# Fitting a minibinder to a protein-glutamate methylesterase

How can one small protein cover greasy side chains while satisfying the polar groups beside them? This site on a Bacteroidota protein-glutamate methylesterase poses that problem, combining aromatic-rich helices, scattered charges and a glycine-containing loop.

Target sequence: MLSSNKKYHQLVVIGASAGGINAVKQVLSRIPMDFNAPIVIAQHMNSFMNMFFIDYLNTYTSLKVKEANHMELLLPRRVYYIPPNYHGLVEKGRLILNADAKVNYSRPSIDVLFESVALEENENAIGVILSGANSDGAYGMKLIKQYGGSTIIQNPKSAEFSVMPSASVMAIKPDHILDLQDIGAHLLKATSL

Starting 63-residue binder: MTEKERREREHSRRLLKRLIKAIKQELKELRAKGEPEEYIKQVEIYLREFEKMLEKTEKELKQ

Backbone model:
């Protein structure tokens, strides 16, 4: 069960809250159907919005967007939303869900996901912070960079809610600060090599 | 705008309208229960985000 079942080389993790729905849409709309990495998203939202939101995103991207199951095998060309009221962790190529206490007043917490991925994937982690109204994710991005992963932060000057990307910029010197229209293309380039 | 793109925007408009209606009903219930103001405010922020997305979609459909 816990033996390696990893079906990817690099893993993309995205954190967002307020303004994040539109931000994620814009990033995913620029990524082609042959994208060679899984994407896992920690988006702060309440539980009743999730299925409408996923249906909405599927009209704007070539990738398959779904809510993740516990022990979900992470596959390229897929986008996995962590279900509301669970934390997501990555272990041996699978997404593990738990209902531990909130972190940074949130569940899922971006820090919980990003810390797990920093430790599990090291230099193969690509962390992305988008629009949001709190500082969740800043510590997790620090760990992704510390363990050799790539760090991408949405330009706070153009973010609908700049608190989240600003907090990450203050916490680290990111590898890239990019406008939304450039993040998808950058992810494609970063995962092709 | 191509006919395929118009159909996608129309589908998105319908989904956004349903979602906004559901969020407004949820806010009514949260306020009636006396839920914490901080939580209600978070839901209101998402409502406004979806309302802006609907406005943009409707503008695109007028083109």
């Amino acid at each position: 069960m816990l033996s390696s079942n990893k079906k990817y080389h690099q893993l993309v993790v995205i954190g967002a809250s307020a303004g994040g729905i539109n931000a994620v849409k814009q990033v995913l709309s620029r990524i082609p159907m042959d994208f060679n990495a899984p994407i896992v998203i920690a988006q702060h939202m309440n539980s009743f919005m999730n299925m409408f939101f996923i249906d909405y995103l599927n009209t704007y991207t070539s990738l398959k967007v779904k809510e993740a199951n516990h022990m979900e095998l992470l596959l390229p060309r897929r986008v996995y939303y962590i279900p509301p009221n669970y934390h997501g962790l990555v272990e041996k190529g699978r997404l593990i869900l738990n209902a531990d206490a909130k972190v940074n007043y949130s569940r899922p917490s971006i820090d919980v996901l990003f810390e797990s991925v920093a430790l599990e994937e090291n230099e193969n982690a690509i962390g992305v912070i988008l629009s949001g109204a709190n500082s969740d994710g800043a510590y997790g991005m620090k760990l992704i960079k510390q363990y050799g992963g790539s760090t991408i932060i949405q330009n706070p000057k153009s973010a609908e809610f700049s608190v989240m990307p600003s907090a990450s910029v203050m916490a680290i010197k990111p590898d890239h600060i990019l406008d939304l229209q450039d993040i998808g293309a950058h992810l494609l380039k970063a995962t092709s090599l | 705008m191509t006919e395929k793109e118009r159909r996608e925007r129309e589908h998105s408009r319908r989904l956004l309208k349903r979602l906004i209606k559901a969020i407004k009903q949820e806010l009514k219930e949260l306020r009636a229960k006396g839920e914490p103001e901080e939580y209600i405010k978070q839901v209101e922020i998402y409502l406004r985000e979806f309302e802006k997305m609907l406005e943009k979609t409707e503008k695109e459909l007028k083109q």

All structures and binding outcomes here are computed, not measured. The starting binder has no reliably modelled position on the target. Each design edits the baseline, the best binder so far, and its edits carry forward only if it improves on that baseline.

## Along the two binder helices

Should I prioritize Glu8Lys when choosing which binders to make?

Prediction: No particular reason; expected binding is unchanged. Reversing this first-helix charge leaves the binder's placement uncertain.

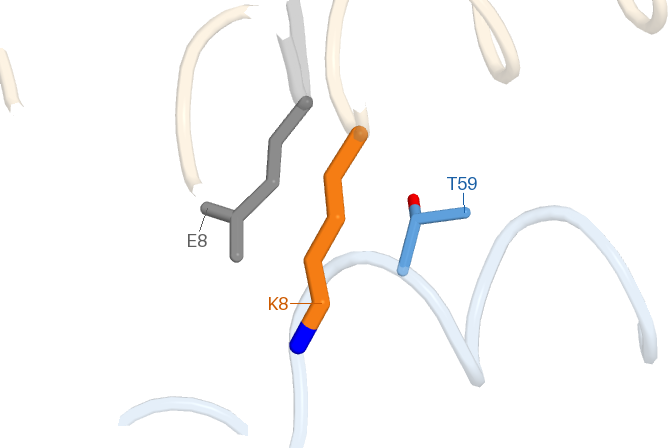
Glu8Lys beside target Thr59, with the old side chain gray, the new one orange and target residues blue. Here and below, any dashes link polar atoms that lie close in one sampled model; the description keeps to bonds found in a majority of the models.

Is Glu8Asn with Val43Thr harmful or helpful?

Prediction: Neither, apparently. Removing a first-helix charge and adding a second-helix hydroxyl still yields no trustworthy contacts to interpret.

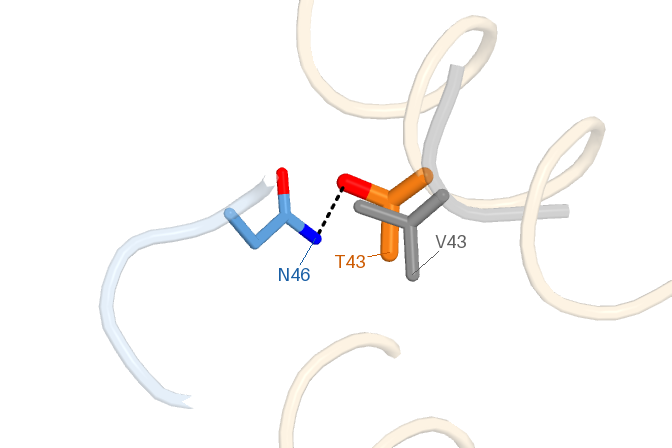
Val43Thr beside target Asn46.

Do Ile23Trp and Lys52His cost us anything in binding?

Prediction: Yes, modelled binding falls. Each helix receives an aromatic ring, but neither version docks convincingly, so the cause is unclear.

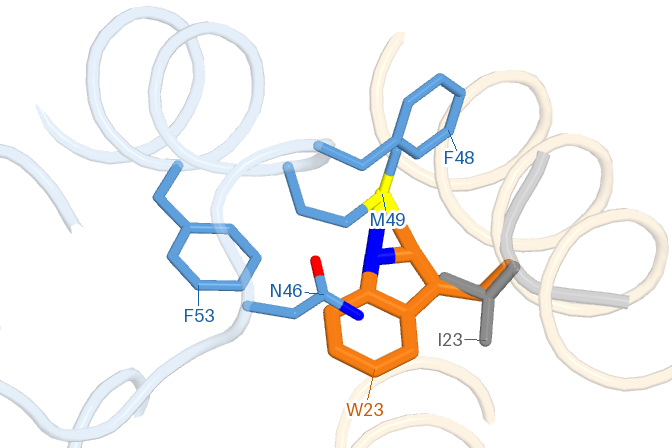
Ile23Trp with target Asn46, Phe48, Met49 and Phe53.

If we introduce Glu8Lys and Ser12Ala, should we expect improvement?

Prediction: Yes, and both enter the baseline. The binder now adopts a credible position, with Ala12 against target Tyr56 and Tyr60, and Lys8 just grazing target Thr59. Since Glu8Lys alone makes little difference, Ser12Ala appears decisive, perhaps because a methyl group suits these rings better than a hydroxyl needing a partner.

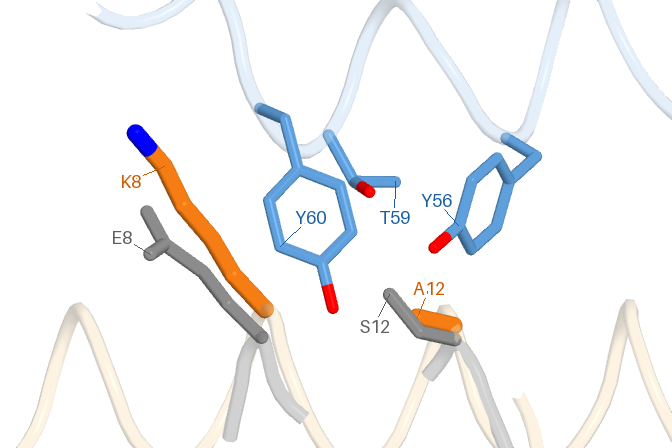
Ser12Ala and Glu8Lys with target Tyr56, Thr59 and Tyr60.

Can Leu15Phe with Arg18Lys be regarded as beneficial?

Prediction: No, the pair is detrimental. In the baseline's first helix, Leu15 rests on target Asp55 and Tyr56, and Arg18 on target Phe52. After editing, placement becomes uncertain. A bulky ring or the loss of arginine's flat end could spoil the fit.

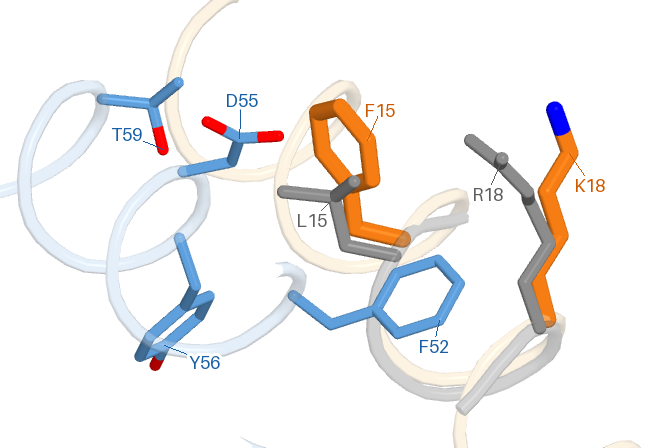
Leu15Phe and Arg18Lys with target Phe52, Asp55 and Tyr56.

## Around target Ile21 and the neighbouring loop

Would ordering Met53Leu give me a better binder than I have now?

Prediction: Yes, a better one, which becomes the baseline. Both side chains reach from the second helix to target Ile21 and Tyr56, but compact leucine may seat better. Elsewhere, binder Leu19 gains target Phe48, and binder Ile45 gains target Ala18. Binder Glu49 trades a backbone hydrogen bond from target Asn22 to Gly20, while binder Leu15 loses target Tyr56.

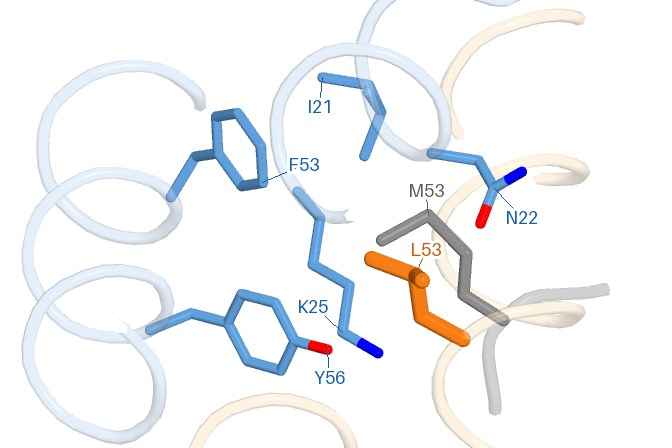
Met53Leu with target Ile21, Phe53 and Tyr56.

Does Ile45Met deserve priority?

Prediction: No, computed binding falls. Second-helix Ile45 touches target Ala18 and Phe161, whereas methionine keeps only Phe161. Isoleucine's branch probably fills space beside the loop that an unbranched chain misses.

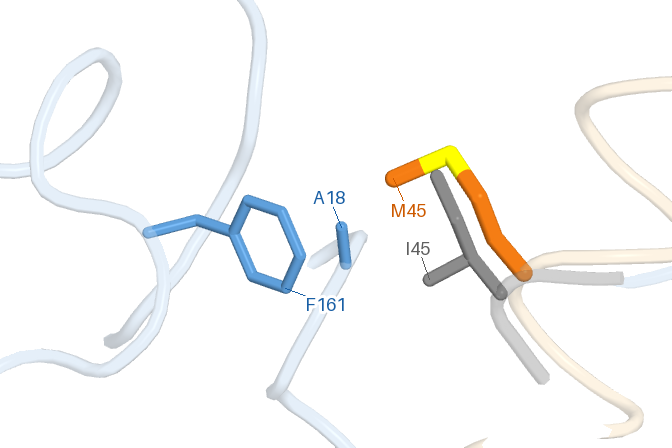
Ile45Met with target Ala18 and Phe161.

Do Ala22Phe and Glu49Gly together help or harm?

Prediction: They harm, apparently. Binder position 22 meets target Phe48 either way. However, binder Glu49 hydrogen-bonds to the backbone of target Gly19, Gly20 and Ile21, and glycine holds no lasting contact. Backbone NH groups suit a carboxylate, so its removal is the likelier cause, though the edits are not separated.

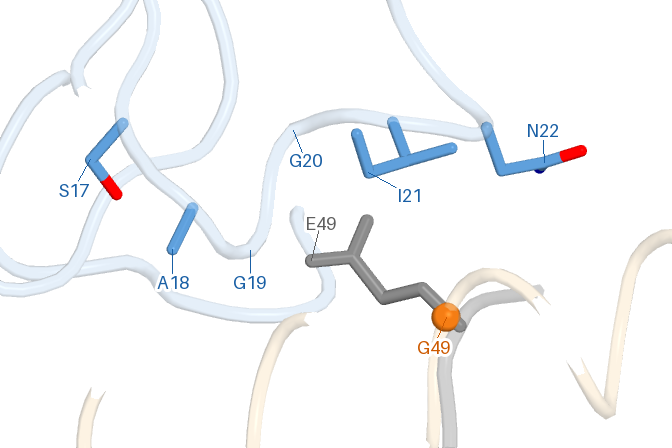
Glu49Gly beside target residues Ser17 through Asn22.

Is there a binding cost to Leu19Asn with Leu53Tyr?

Prediction: Yes, a large loss is expected. Binder Leu19 covers target Phe48 and Phe52, and binder Leu53 covers target Ile21 and Tyr56. The edited binder has no dependable placement. A polar amide among rings, crowding by tyrosine, or both could explain this.

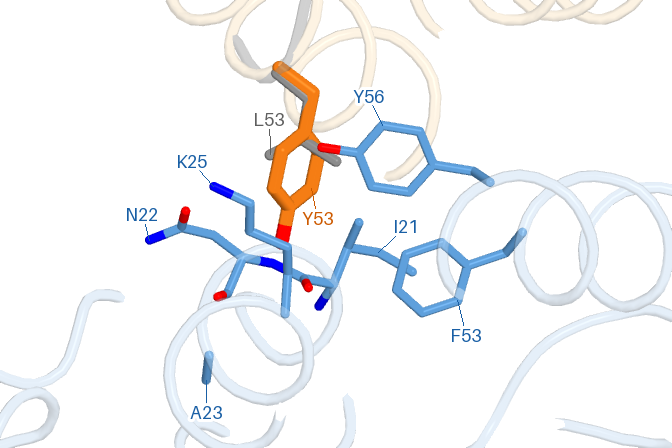
Leu53Tyr overlaid on the baseline's pose, near target Ile21, Lys25 and Tyr56.

Should we expect Arg9Phe with Glu49Trp to improve the binder?

Prediction: No, expect a steep decline. Binder Arg9 lies against target Tyr60 and binder Glu49 grips the loop backbone; with both replaced, docking is unresolved. Tryptophan cannot accept hydrogen bonds as glutamate does, which again suggests the carboxylate matters, although Arg9Phe may contribute.

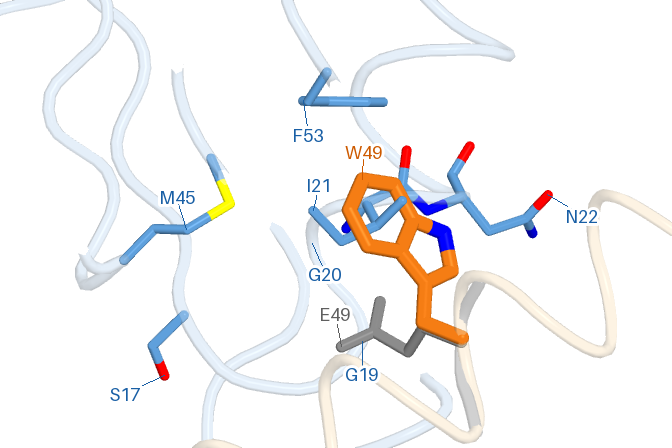
Glu49Trp overlaid on the baseline's pose, near target Gly19, Gly20, Ile21 and Asn22.

## Around target Phe48 and His44

Can Leu15Val with Leu19Phe be considered good for engaging the target?

Prediction: No, it is detrimental. Binder Leu15 contacts target Asp55, and binder Leu19 contacts target Phe48 and Phe52, but the edited design cannot be placed with confidence. Both replacements are hydrophobic, so shape presumably matters too.

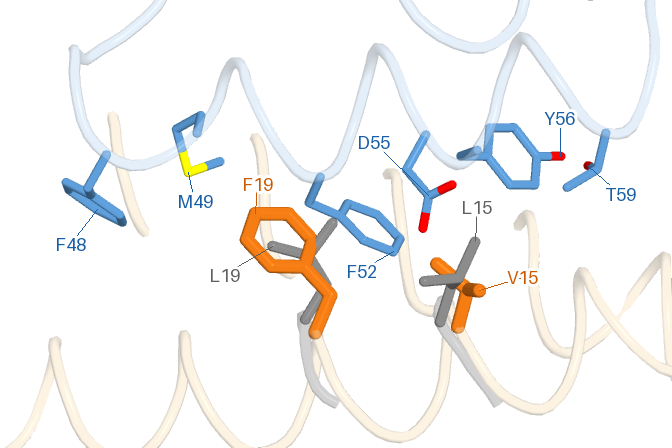
Leu19Phe and Leu15Val with target Phe48, Phe52 and Asp55.

Would ordering Glu26Tyr with Gln42Phe get me a better binder?

Prediction: Yes, and both edits carry forward. Binder Glu26 only skims target Asn46, Phe48 and Met49, whereas tyrosine settles against Phe48. Likewise, binder Gln42 brushes target His44, whereas phenylalanine rests on it. Broad rings plausibly cover these surfaces better, though neither edit earns separate credit. Binder Tyr46 and Glu49 also gain hydrogen bonds to the target backbone at Ser17 and Asn22, respectively, while Tyr46 loses packing against target His44.

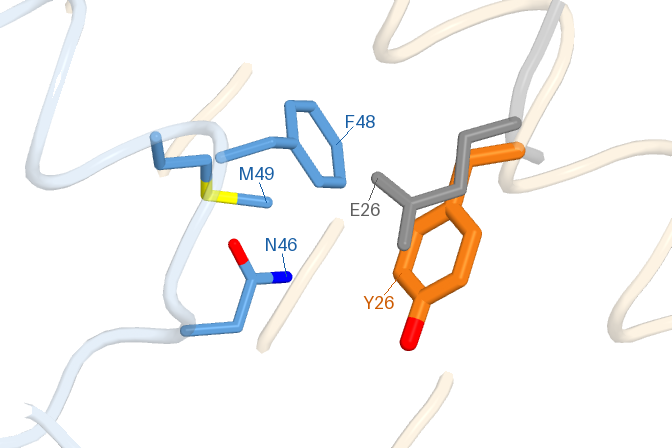
Glu26Tyr with target Asn46, Phe48 and Met49.

## The target's helical face and the binder's ends

Should I put Lys56Glu high on my list?

Prediction: Yes, modelled binding rises, and the baseline takes this edit. On the second helix, Lys56 hydrogen-bonds to target Asn22; glutamate instead forms a salt bridge with target Lys25. Complementing that positive charge is the likely benefit.

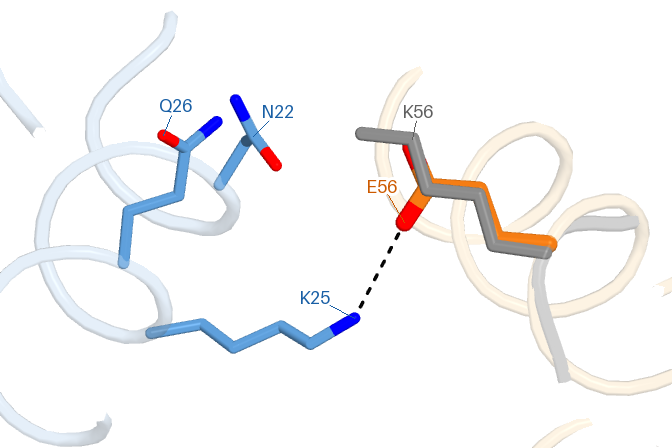
Lys56Glu with target Asn22, Lys25 and Gln26.

Is Arg9His with Phe50Trp helpful or harmful?

Prediction: Neither, apparently. Binder His9 keeps the contact with target Tyr60 and adds a hydrogen bond to it. Binder Trp50 retains target Ile21 and Phe53 but exchanges Met49 for Tyr56. The first helix gains other contacts, including a hydrogen bond from its His11 to target Asp55, yet binder Glu56 loses its salt bridge. These changes may cancel.

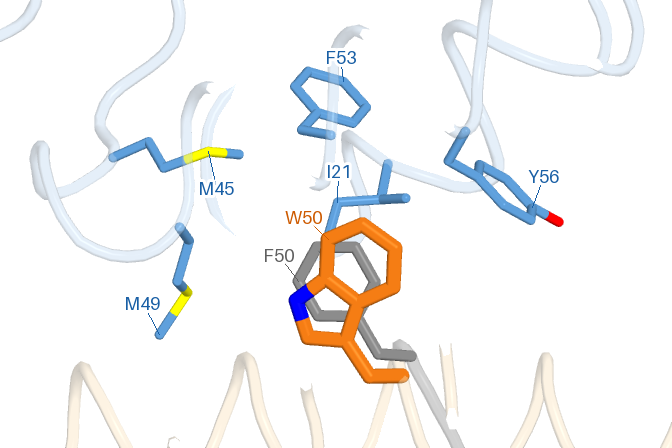
Phe50Trp with target Ile21, Met49, Phe53 and Tyr56.

Does Lys4Glu cost us any binding?

Prediction: No, computed binding holds. Neither side chain makes persistent target contact from the start of the first helix, which probably explains the indifference to charge.

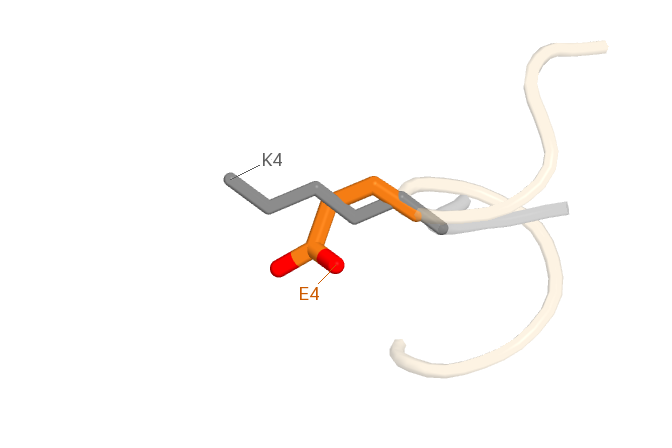
Lys4Glu, with no target residue near enough to draw.

If we introduce Leu15Ile, should the binder improve?

Prediction: Yes, improvement is expected, and this becomes the baseline. Binder Leu15 touches target Phe52 and Asp55; isoleucine keeps these and adds Tyr56. Moving the branch nearer the backbone seems to improve the fit without adding bulk.

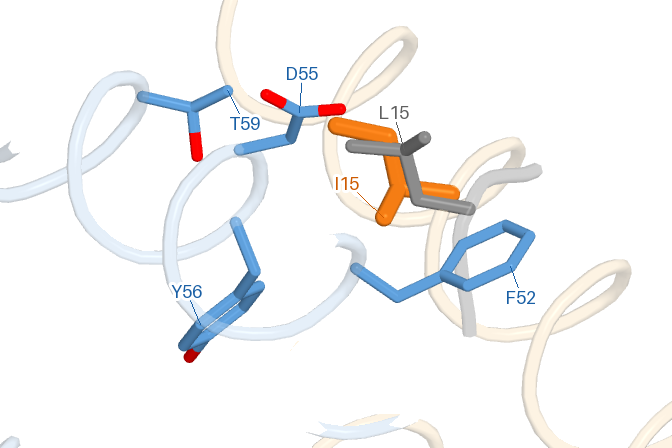
Leu15Ile with target Phe52, Asp55 and Tyr56.

Can Thr57Val be counted as beneficial?

Prediction: No, it is inconsequential. Second-helix Thr57 hardly reaches target Tyr56, while valine lies against target Tyr60. The new contact brings no evident advantage.

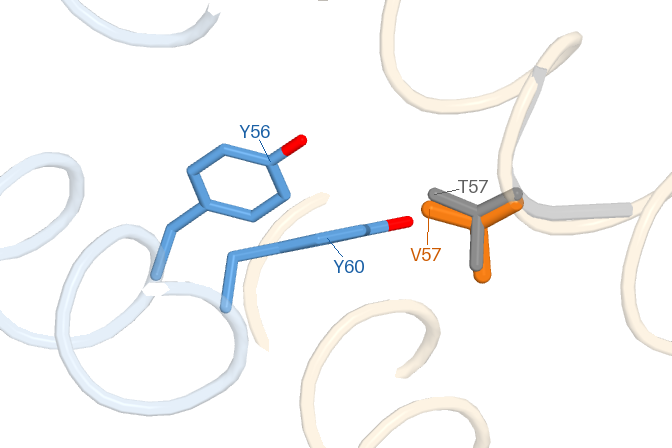
Thr57Val with target Tyr56 and Tyr60.

Would I get a better binder by ordering Ile23Trp with Phe42Ile?

Prediction: No, a much worse one. Binder Ile23 contacts target Phe48 and Met49, but tryptophan keeps only Phe48, and binder position 42 lets go of target His44. Although binder Leu53 gains target Asn22, binder Leu19 loses target Phe48 and Met49, and binder Tyr46 loses its bond to target Ser17. The pair appears to disturb the surrounding fit.

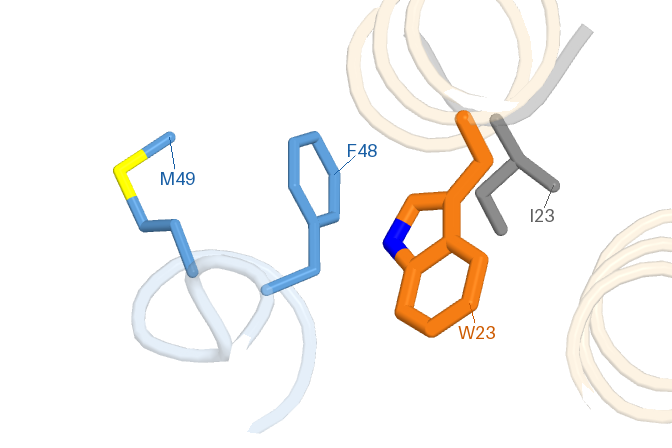
Ile23Trp with target Phe48 and Met49.

## What this target wants from a binder

The best design carries Glu8Lys, Ser12Ala, Leu15Ile, Glu26Tyr, Gln42Phe, Met53Leu and Lys56Glu. Its interface is confidently modelled, and it is predicted to bind far better than the start.

Its sequence: MTEKERRKREHARRILKRLIKAIKQYLKELRAKGEPEEYIKFVEIYLREFEKLLEETEKELKQ

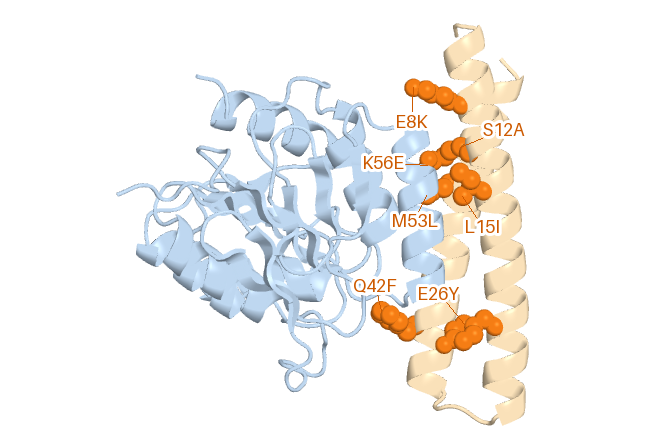
The whole complex, with the target pale blue, the binder pale orange and side chains that differ from the start as orange spheres.

On the binder's first helix, the predictions favor closely fitted nonpolar side chains: small Ala12 against target Tyr56 and Thr59, branched Ile15 against target Phe52 and Tyr56, and Leu19 and Ile23 over target Phe48 and Met49. Aromatic binder residues Tyr26 and Phe42 are favored as a pair.

On the second helix, they favor Ile45 beside target Ala18, Leu53 against target Ile21 and Tyr56, and acidic Glu56 opposite target Lys25. Binder Tyr46 and Glu49 supply hydrogen bonds to the target backbone, the latter despite the like charge of nearby target Glu160.

The predictions argue against methionine at binder position 45. From paired edits only, they also discourage replacing Glu49 or Leu19, removing the ring at 42, or placing bulky rings at 15, 23 or 53. Extra contacts alone do not guarantee better predicted binding.